Student: What is the target, and where does the antibody sit on it?

Tutor: It is an ATP-binding protein from Micrococcales, possibly just one domain. The site spans a helix, an early loop, neighbouring strands and the C-terminal tail.

Student: Here is the target: MEIRIGIKHSPRELAFDTDSSAAEVRGVVEEAVSNGAALITLSDVKGHQYLVHTDAILYVELGGEGGRKVGFIS

And here is the starting antibody Fv: VH: EVQLVQSGAEVKKPGESLKISCQAFGYSDDELLIEWIRQMPGQGLEWIGLIIEVNSRINYNENFKGQATLSADKSSSTAYLQWSSLKASDTAMYFCARPDLNGPLRSVAPYWGQGTMVTVSS VL: DVVMTQTPLSLPVTPGEPASISCTSGQSLLTSYGVNLLHWYLQKPGQSPKLLIYKASNRFSGVPDRFSGSGSGTDFTLKISRVEAEDVGVYFCSQTYELPRTFGQGTKLEIK

Computed backbone of the complex, before any changes:
Amino acid sequence: MEIRIGIKHSPRELAFDTDSSAAEVRGVVEEAVSNGAALITLSDVKGHQYLVHTDAILYVELGGEGGRKVGFIS
Amino acid sequence: EVQLVQSGAEVKKPGESLKISCQAFGYSDDELLIEWIRQMPGQGLEWIGLIIEVNSRINYNENFKGQATLSADKSSSTAYLQWSSLKASDTAMYFCARPDLNGPLRSVAPYWGQGTMVTVSS
Amino acid sequence: DVVMTQTPLSLPVTPGEPASISCTSGQSLLTSYGVNLLHWYLQKPGQSPKLLIYKASNRFSGVPDRFSGSGSGTDFTLKISRVEAEDVGVYFCSQTYELPRTFGQGTKLEIK
Repeated sequence: MEIRIGIKHSPRELAFDTDSSAAEVRGVVEEAVSNGAALITLSDVKGHQYLVHTDAILYVELGGEGGRKVGFIS
Repeated sequence: EVQLVQSGAEVKKPGESLKISCQAFGYSDDELLIEWIRQMPGQGLEWIGLIIEVNSRINYNENFKGQATLSADKSSSTAYLQWSSLKASDTAMYFCARPDLNGPLRSVAPYWGQGTMVTVSS
Repeated sequence: DVVMTQTPLSLPVTPGEPASISCTSGQSLLTSYGVNLLHWYLQKPGQSPKLLIYKASNRFSGVPDRFSGSGSGTDFTLKISRVEAEDVGVYFCSQTYELPRTFGQGTKLEIK
């Protein structure tokens, strides 16, 4: 599944493929935002880790072009 | 405080184009993210799409692709909705809205612009 | 697209009496962390919609405590404990679980 993340002050999205389900990724990101965690860690299919500052996130898009778009994070 | 101000009402003929504006005040100019919603007279609400200026991301409701065009100008903190080849059935109040980008309201739009009435008649 | 269905569509109420509005979604709006991405707006005559309740049950700032929201998953309710004249307008439920954002048809609340 492709993940796209809009980042404050960045003209580029962060994009990568993950083995995680849309529900798993949504849960990780939304829980971190709700709990005020400083960082979110996500992994791609190759094992690369992406550390994203929680308050820098504008949106997370799950499923990419070929899948269903899920809403923006609260 | 935080406010969205829309351009004034317009009267159009079928086949004409439309460009209406939504200017944000009291928001950070770094993050211009605007959603558009319309309401036909006596009807419910239809989401048109959203634009995120910083990375030029646009999401359209599939029902309005090919008709609606969203754009934004960071320097004036203004988003635009353009509509090509208007029909009488496009007569509606057009609203802009902005999600709160912080706190528990992220993804929810607590305040909307005042609306722009667009009347399309022959 | 997530279909949102409201009942009733017309709600005449005597001042001082309670009112209840139902909203049903075509799919669950409950996230894996236990939050429902369902919101309620009021559009007073001649005005733009204004947020009343966010995330099923949280009152927005300045909203009187006679307004309450409840429900989870696919079934949600907005309640007004004692209707006042200023509550007249059209009530919409809205989902932000996925794009496109969708709204219920609206419930027009009127004073009898």

Tutor: H: and L: mark heavy- and light-chain residues, numbered sequentially along each chain, and unprefixed residues are the target's. Every structure and binding change here is computed, not measured. Each mutant is compared with the parent, the best design so far.

Student: L:S32 hydrogen-bonds to the backbone of A23. Does the antibody bind better with L:S32L?

Tutor: Yes, it is predicted to, and this becomes the parent. Leucine packs against A23 and E24, while L:Y33 gains G27 and V28. Covering this end of the helix seems worth more than the hydrogen bond.

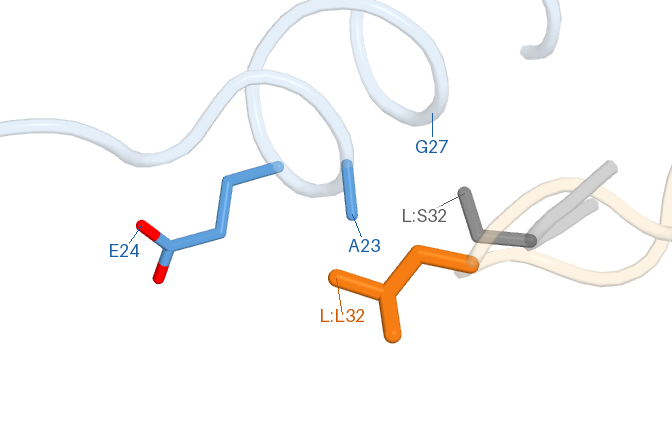
L:S32L beside A23, E24 and G27, with the old side chain gray, the new one orange and the target blue. Dashes in these pictures mark polar contacts in a single prediction; a bond that most other predictions lack is treated as absent in the text.

Student: H:L33 has no steady target contact. Would H:L33P bind less well than the parent?

Tutor: Yes, far less well in the prediction, with no reliable pose. Proline may distort the backbone of CDR-H1.

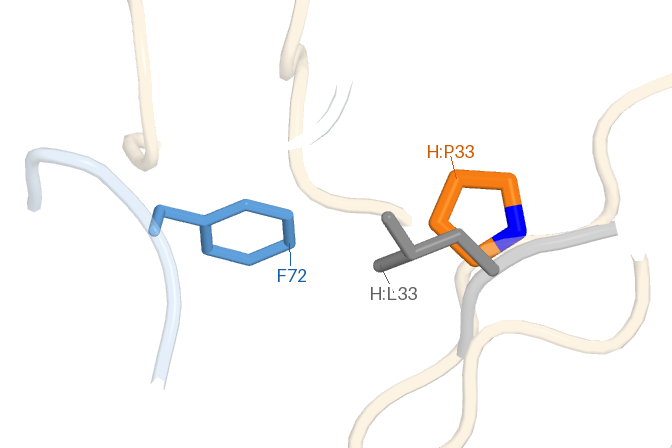
H:L33P near F72, overlaid on the parent's pose.

Student: H:N59 makes no steady contact, and H:P104 grazes V33 and S34. How does H:N59Y with H:P104F compare?

Tutor: Its predicted binding is worse. Tyrosine reaches E61 and V70, but phenylalanine only brushes I57, L58 and I73. The pose shifts and loses contacts with K8 and V33, possibly to accommodate the added bulk.

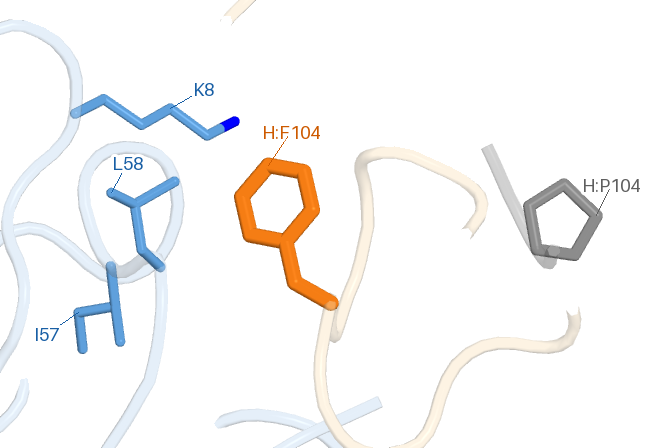
H:P104F near K8, I57 and L58, with the parent overlaid on the new pose.

Student: H:E31 packs against K8 and L58 and hydrogen-bonds to H9, while H:I52 rests on Y59. What is expected of H:E31K with H:I52M?

Tutor: Binding is likely much impaired, and no convincing pose emerges. A positive charge beside K8 is a plausible cause, though methionine could contribute.

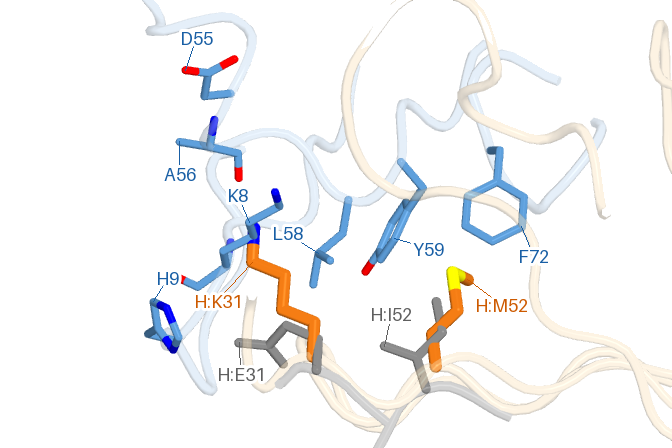
H:E31K and H:I52M near K8, H9, L58 and Y59, overlaid on the parent's pose.

Student: H:G103 just brushes V33. Is H:G103F an upgrade or a downgrade?

Tutor: A predicted downgrade. The ring packs against V29, V33, I57 and F72, and the backbone bonds to I57. But the pose moves, H:L101 loses its bond to K8, and H:R106 approaches the like-charged R26. Those costs may outweigh the packing.

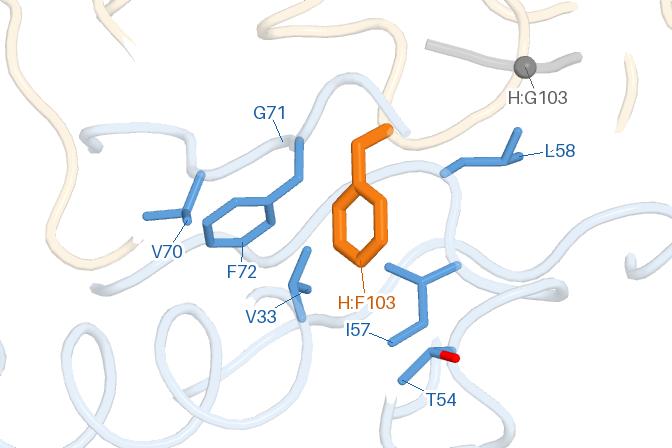
H:G103F near V33, I57 and F72, with the parent overlaid on the new pose.

Student: H:N55 packs against P11 and hydrogen-bonds to Y59, and H:P104 skims the helix. Would H:N55V with H:P104Y be stronger or weaker?

Tutor: Much weaker, the model suggests, with no dependable pose. Valine cannot make that hydrogen bond and tyrosine may crowd CDR-H3, but the two effects cannot be separated.

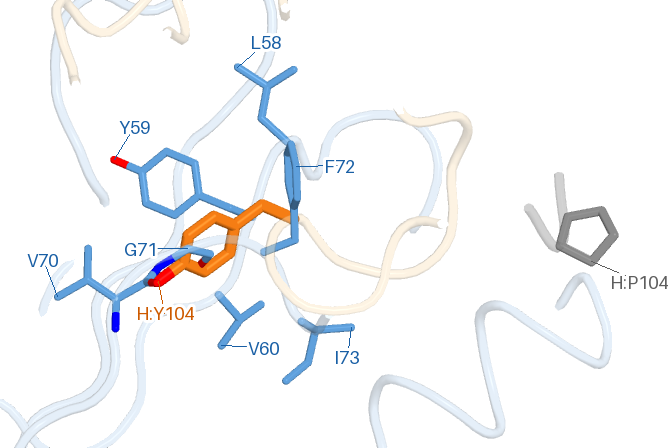
H:P104Y near L58, Y59 and F72, overlaid on the parent's pose.

Student: L:E98 forms a salt bridge with K69. Does L:E98S improve binding?

Tutor: No, predicted binding is far worse and the pose becomes uncertain. Short, neutral serine presumably cannot replace the charge pairing.

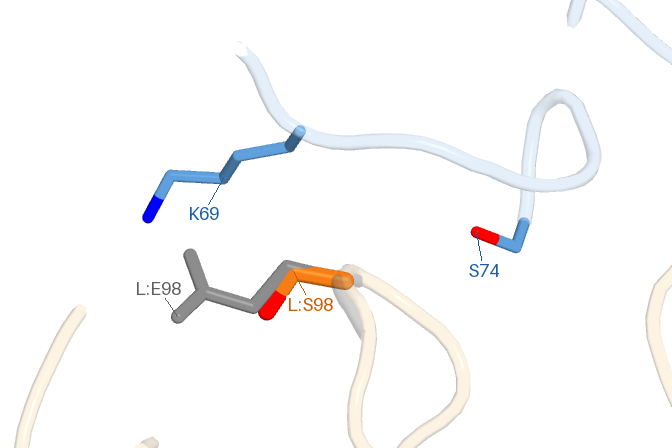
L:E98S near K69 and S74, overlaid on the parent's pose.

Student: H:R106 packs against V33 and T54 and bonds to the backbones of T54 and I57. Would H:R106W bind less well?

Tutor: No, it is predicted to bind far better, and becomes the parent. Tryptophan keeps the I57 backbone bond and packs against V29, V33, I57 and S74. This largely nonpolar patch probably prefers a broad ring to a charge.

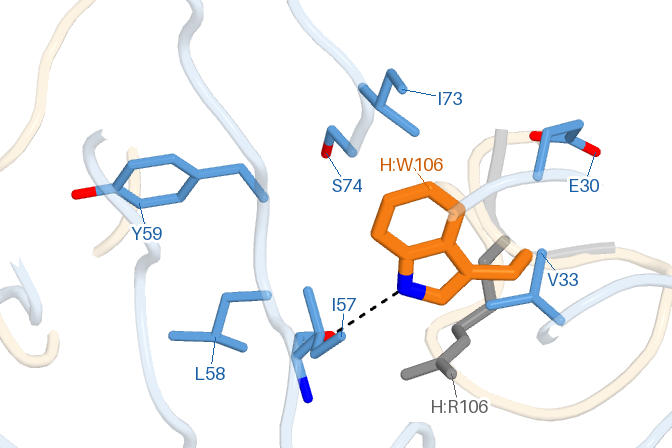
H:R106W among V33, I57, I73 and S74.

Student: H:E31 contacts K8, H9 and L58, and H:W106 covers that patch. How does H:E31L with H:W106T compare?

Tutor: Its computed binding is far worse. Leucine touches K8 and H9 without hydrogen bonds, and threonine reaches only I73 and S74. Either loss could be responsible.

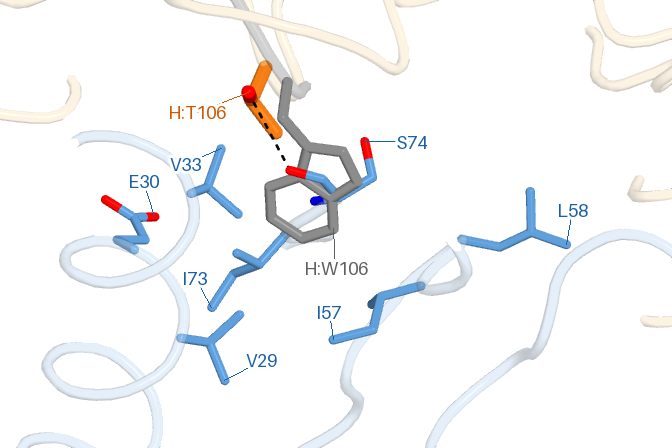
H:W106T near V29, V33, I57, I73 and S74.

Student: H:V54 packs against H9 and S10, and H:W106 against V29, V33, I57 and S74. What should I expect from H:V54A with H:W106R?

Tutor: Likely severe impairment, with no trustworthy pose. Restoring arginine gives up the tryptophan's gain. Yet the earlier parent held a pose with arginine, which suggests the valine's packing matters too.

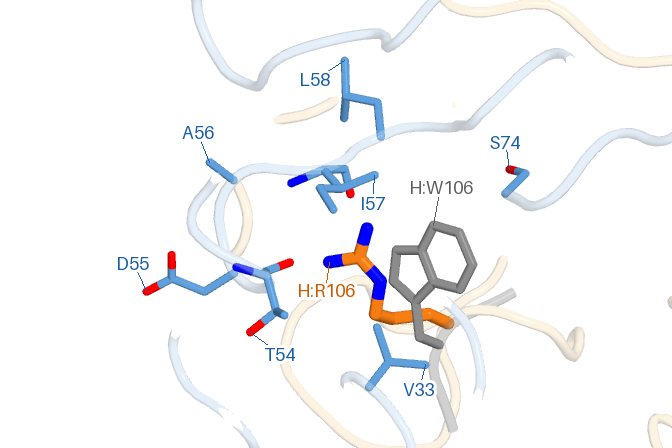
H:W106R near V33, T54 and I57, overlaid on the parent's pose.

Student: H:P104 only grazes V33 and S34. Is H:P104D an upgrade or a downgrade?

Tutor: Neither; it is a predicted sideways move, so the parent stays. Aspartate grazes the same residues, probably too lightly to matter.

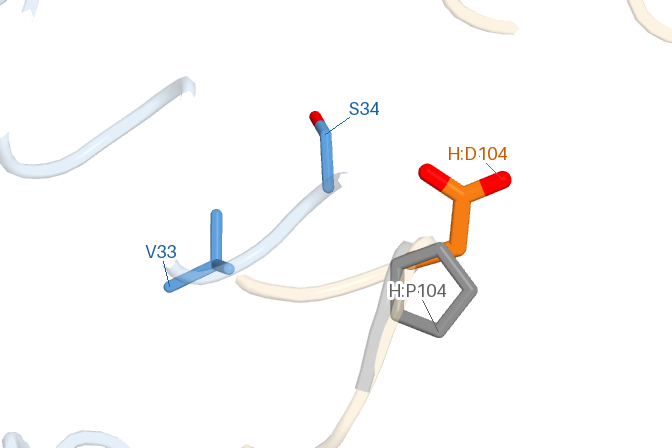
H:P104D beside V33 and S34.

Student: H:E31 hydrogen-bonds to the side chain and backbone of H9, and L:L32 packs against A23 and E24. Is H:E31Q with L:L32F stronger or weaker?

Tutor: Much weaker, by prediction. Phenylalanine keeps leucine's partners, whereas glutamine loses the H9 backbone bond and the negative charge near K8. That points toward H:E31Q without isolating it.

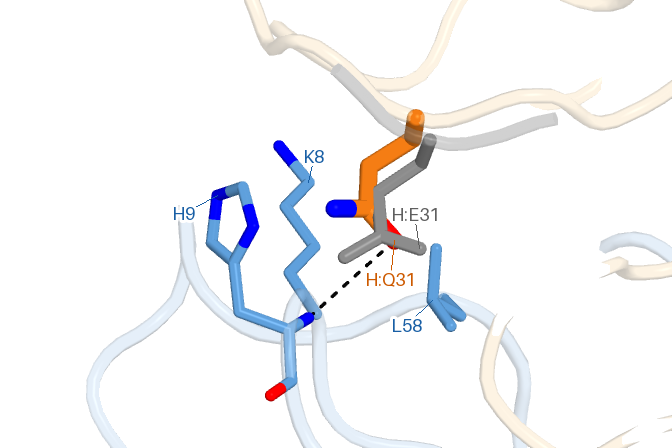
H:E31Q beside K8, H9 and L58.

Student: L:L99 has no steady contact in this parent. Does L:L99A bind better?

Tutor: No, it is predicted to bind worse, although alanine packs against F72. The contacts do not explain this.

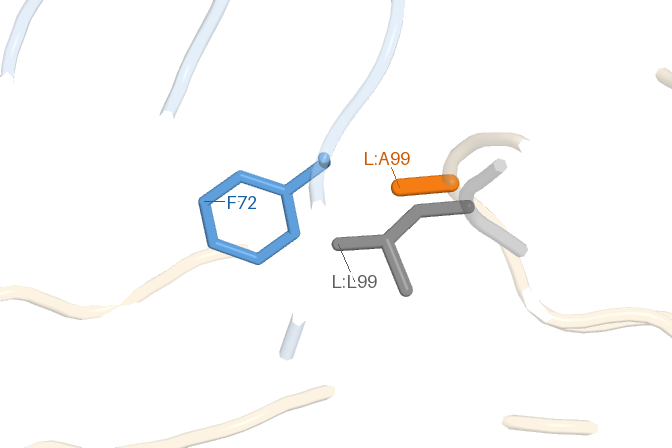
L:L99A beside F72.

Student: L:R101 lightly touches S74. Would L:R101Y bind less well?

Tutor: Yes, far less well in the model. Tyrosine bonds to the backbone of I73, but H:S107 loses its packing on S74. The ring may disturb the fit around the tail, where arginine could favor the terminal carboxylate.

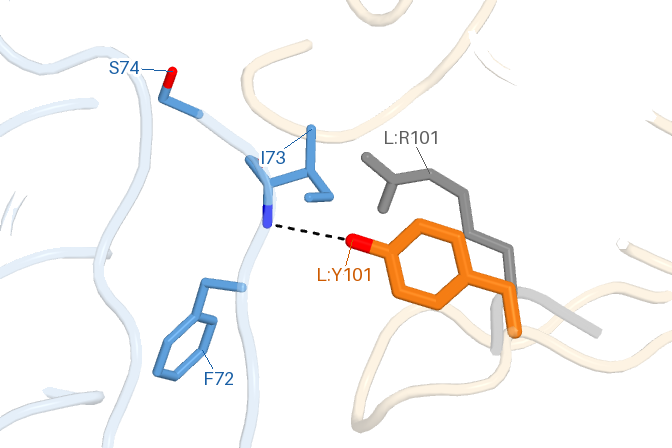
L:R101Y near F72, I73 and S74.

Student: L:K55 forms a salt bridge with E30 and a hydrogen bond with S34, and L:L99 lacks a steady partner. How does L:K55R with L:L99G compare?

Tutor: Predicted binding is comparable, and the parent stays. Arginine preserves both interactions, and glycine brushes S74. So a smaller residue at L:99 does not always carry a cost.

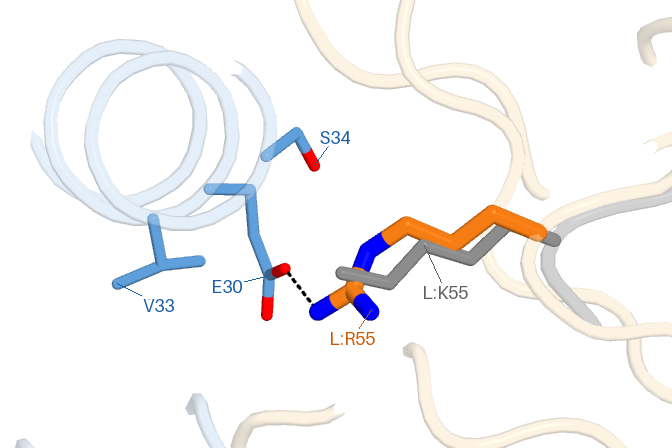
L:K55R beside E30, V33 and S34.

Student: H:R57 bridges E13 and E61 and packs against Y59, while L:L37 rests on E30. What is expected of H:R57K with L:L37K?

Tutor: Likely improved binding, and both swaps carry forward. H:K57 keeps arginine's partners, L:K37 takes over the E30 salt bridge from L:K55, and H:N59 gains a bond to K69. Lysine may suit the acidic E30 better than leucine, but neither swap can take sole credit.

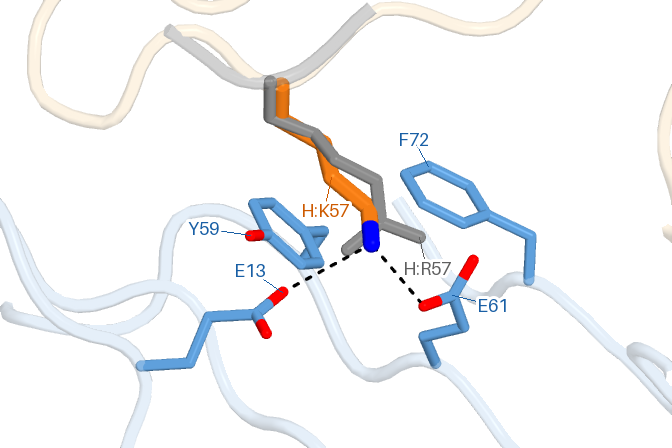
H:R57K near E13, Y59 and E61.

Student: L:Y97 packs against R26 and bonds to it through the backbone. Is L:Y97N an upgrade or a downgrade?

Tutor: A large predicted downgrade. Asparagine adds a hydrogen bond to R26 but loses the packing, and bonds to K69 and S74 disappear elsewhere. The ring's broad contact with arginine apparently matters more.

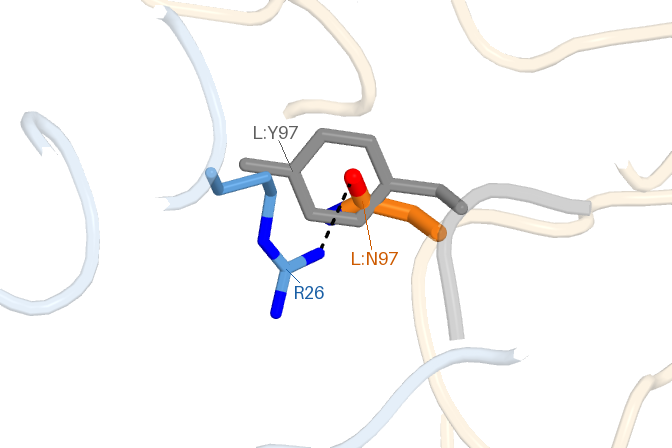
L:Y97N beside R26.

Student: Which design is best overall?

Tutor: The one with L:S32L, H:R106W, H:R57K and L:L37K, predicted to bind far better than the start: VH: EVQLVQSGAEVKKPGESLKISCQAFGYSDDELLIEWIRQMPGQGLEWIGLIIEVNSKINYNENFKGQATLSADKSSSTAYLQWSSLKASDTAMYFCARPDLNGPLWSVAPYWGQGTMVTVSS VL: DVVMTQTPLSLPVTPGEPASISCTSGQSLLTLYGVNKLHWYLQKPGQSPKLLIYKASNRFSGVPDRFSGSGSGTDFTLKISRVEAEDVGVYFCSQTYELPRTFGQGTKLEIK

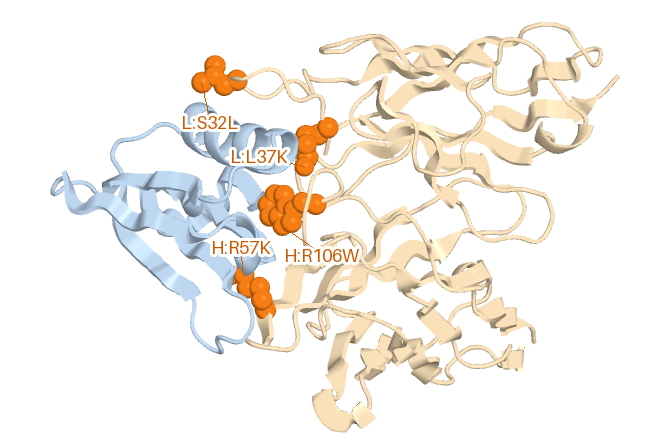
The final complex, with the target pale blue, the antibody pale orange and the changed side chains as orange spheres.

Student: So what does this target want from a binder?

Tutor: The predictions favor tryptophan at H:106 against V29 and V33, leucine at L:32 over A23 and E24, and tyrosine at L:97 against R26. They favor keeping H:V54 on the early loop and L:R101 by the tail. Charges do best when complementary: glutamate at L:98 for K69 and, less certainly, glutamate at H:31 by K8 and H9, with lysines at H:57 for E13 and E61 and at L:37 for E30.

They disfavor proline at H:33, an aromatic ring at H:103 and possibly H:104, and gaining a local contact at the expense of the surrounding interface.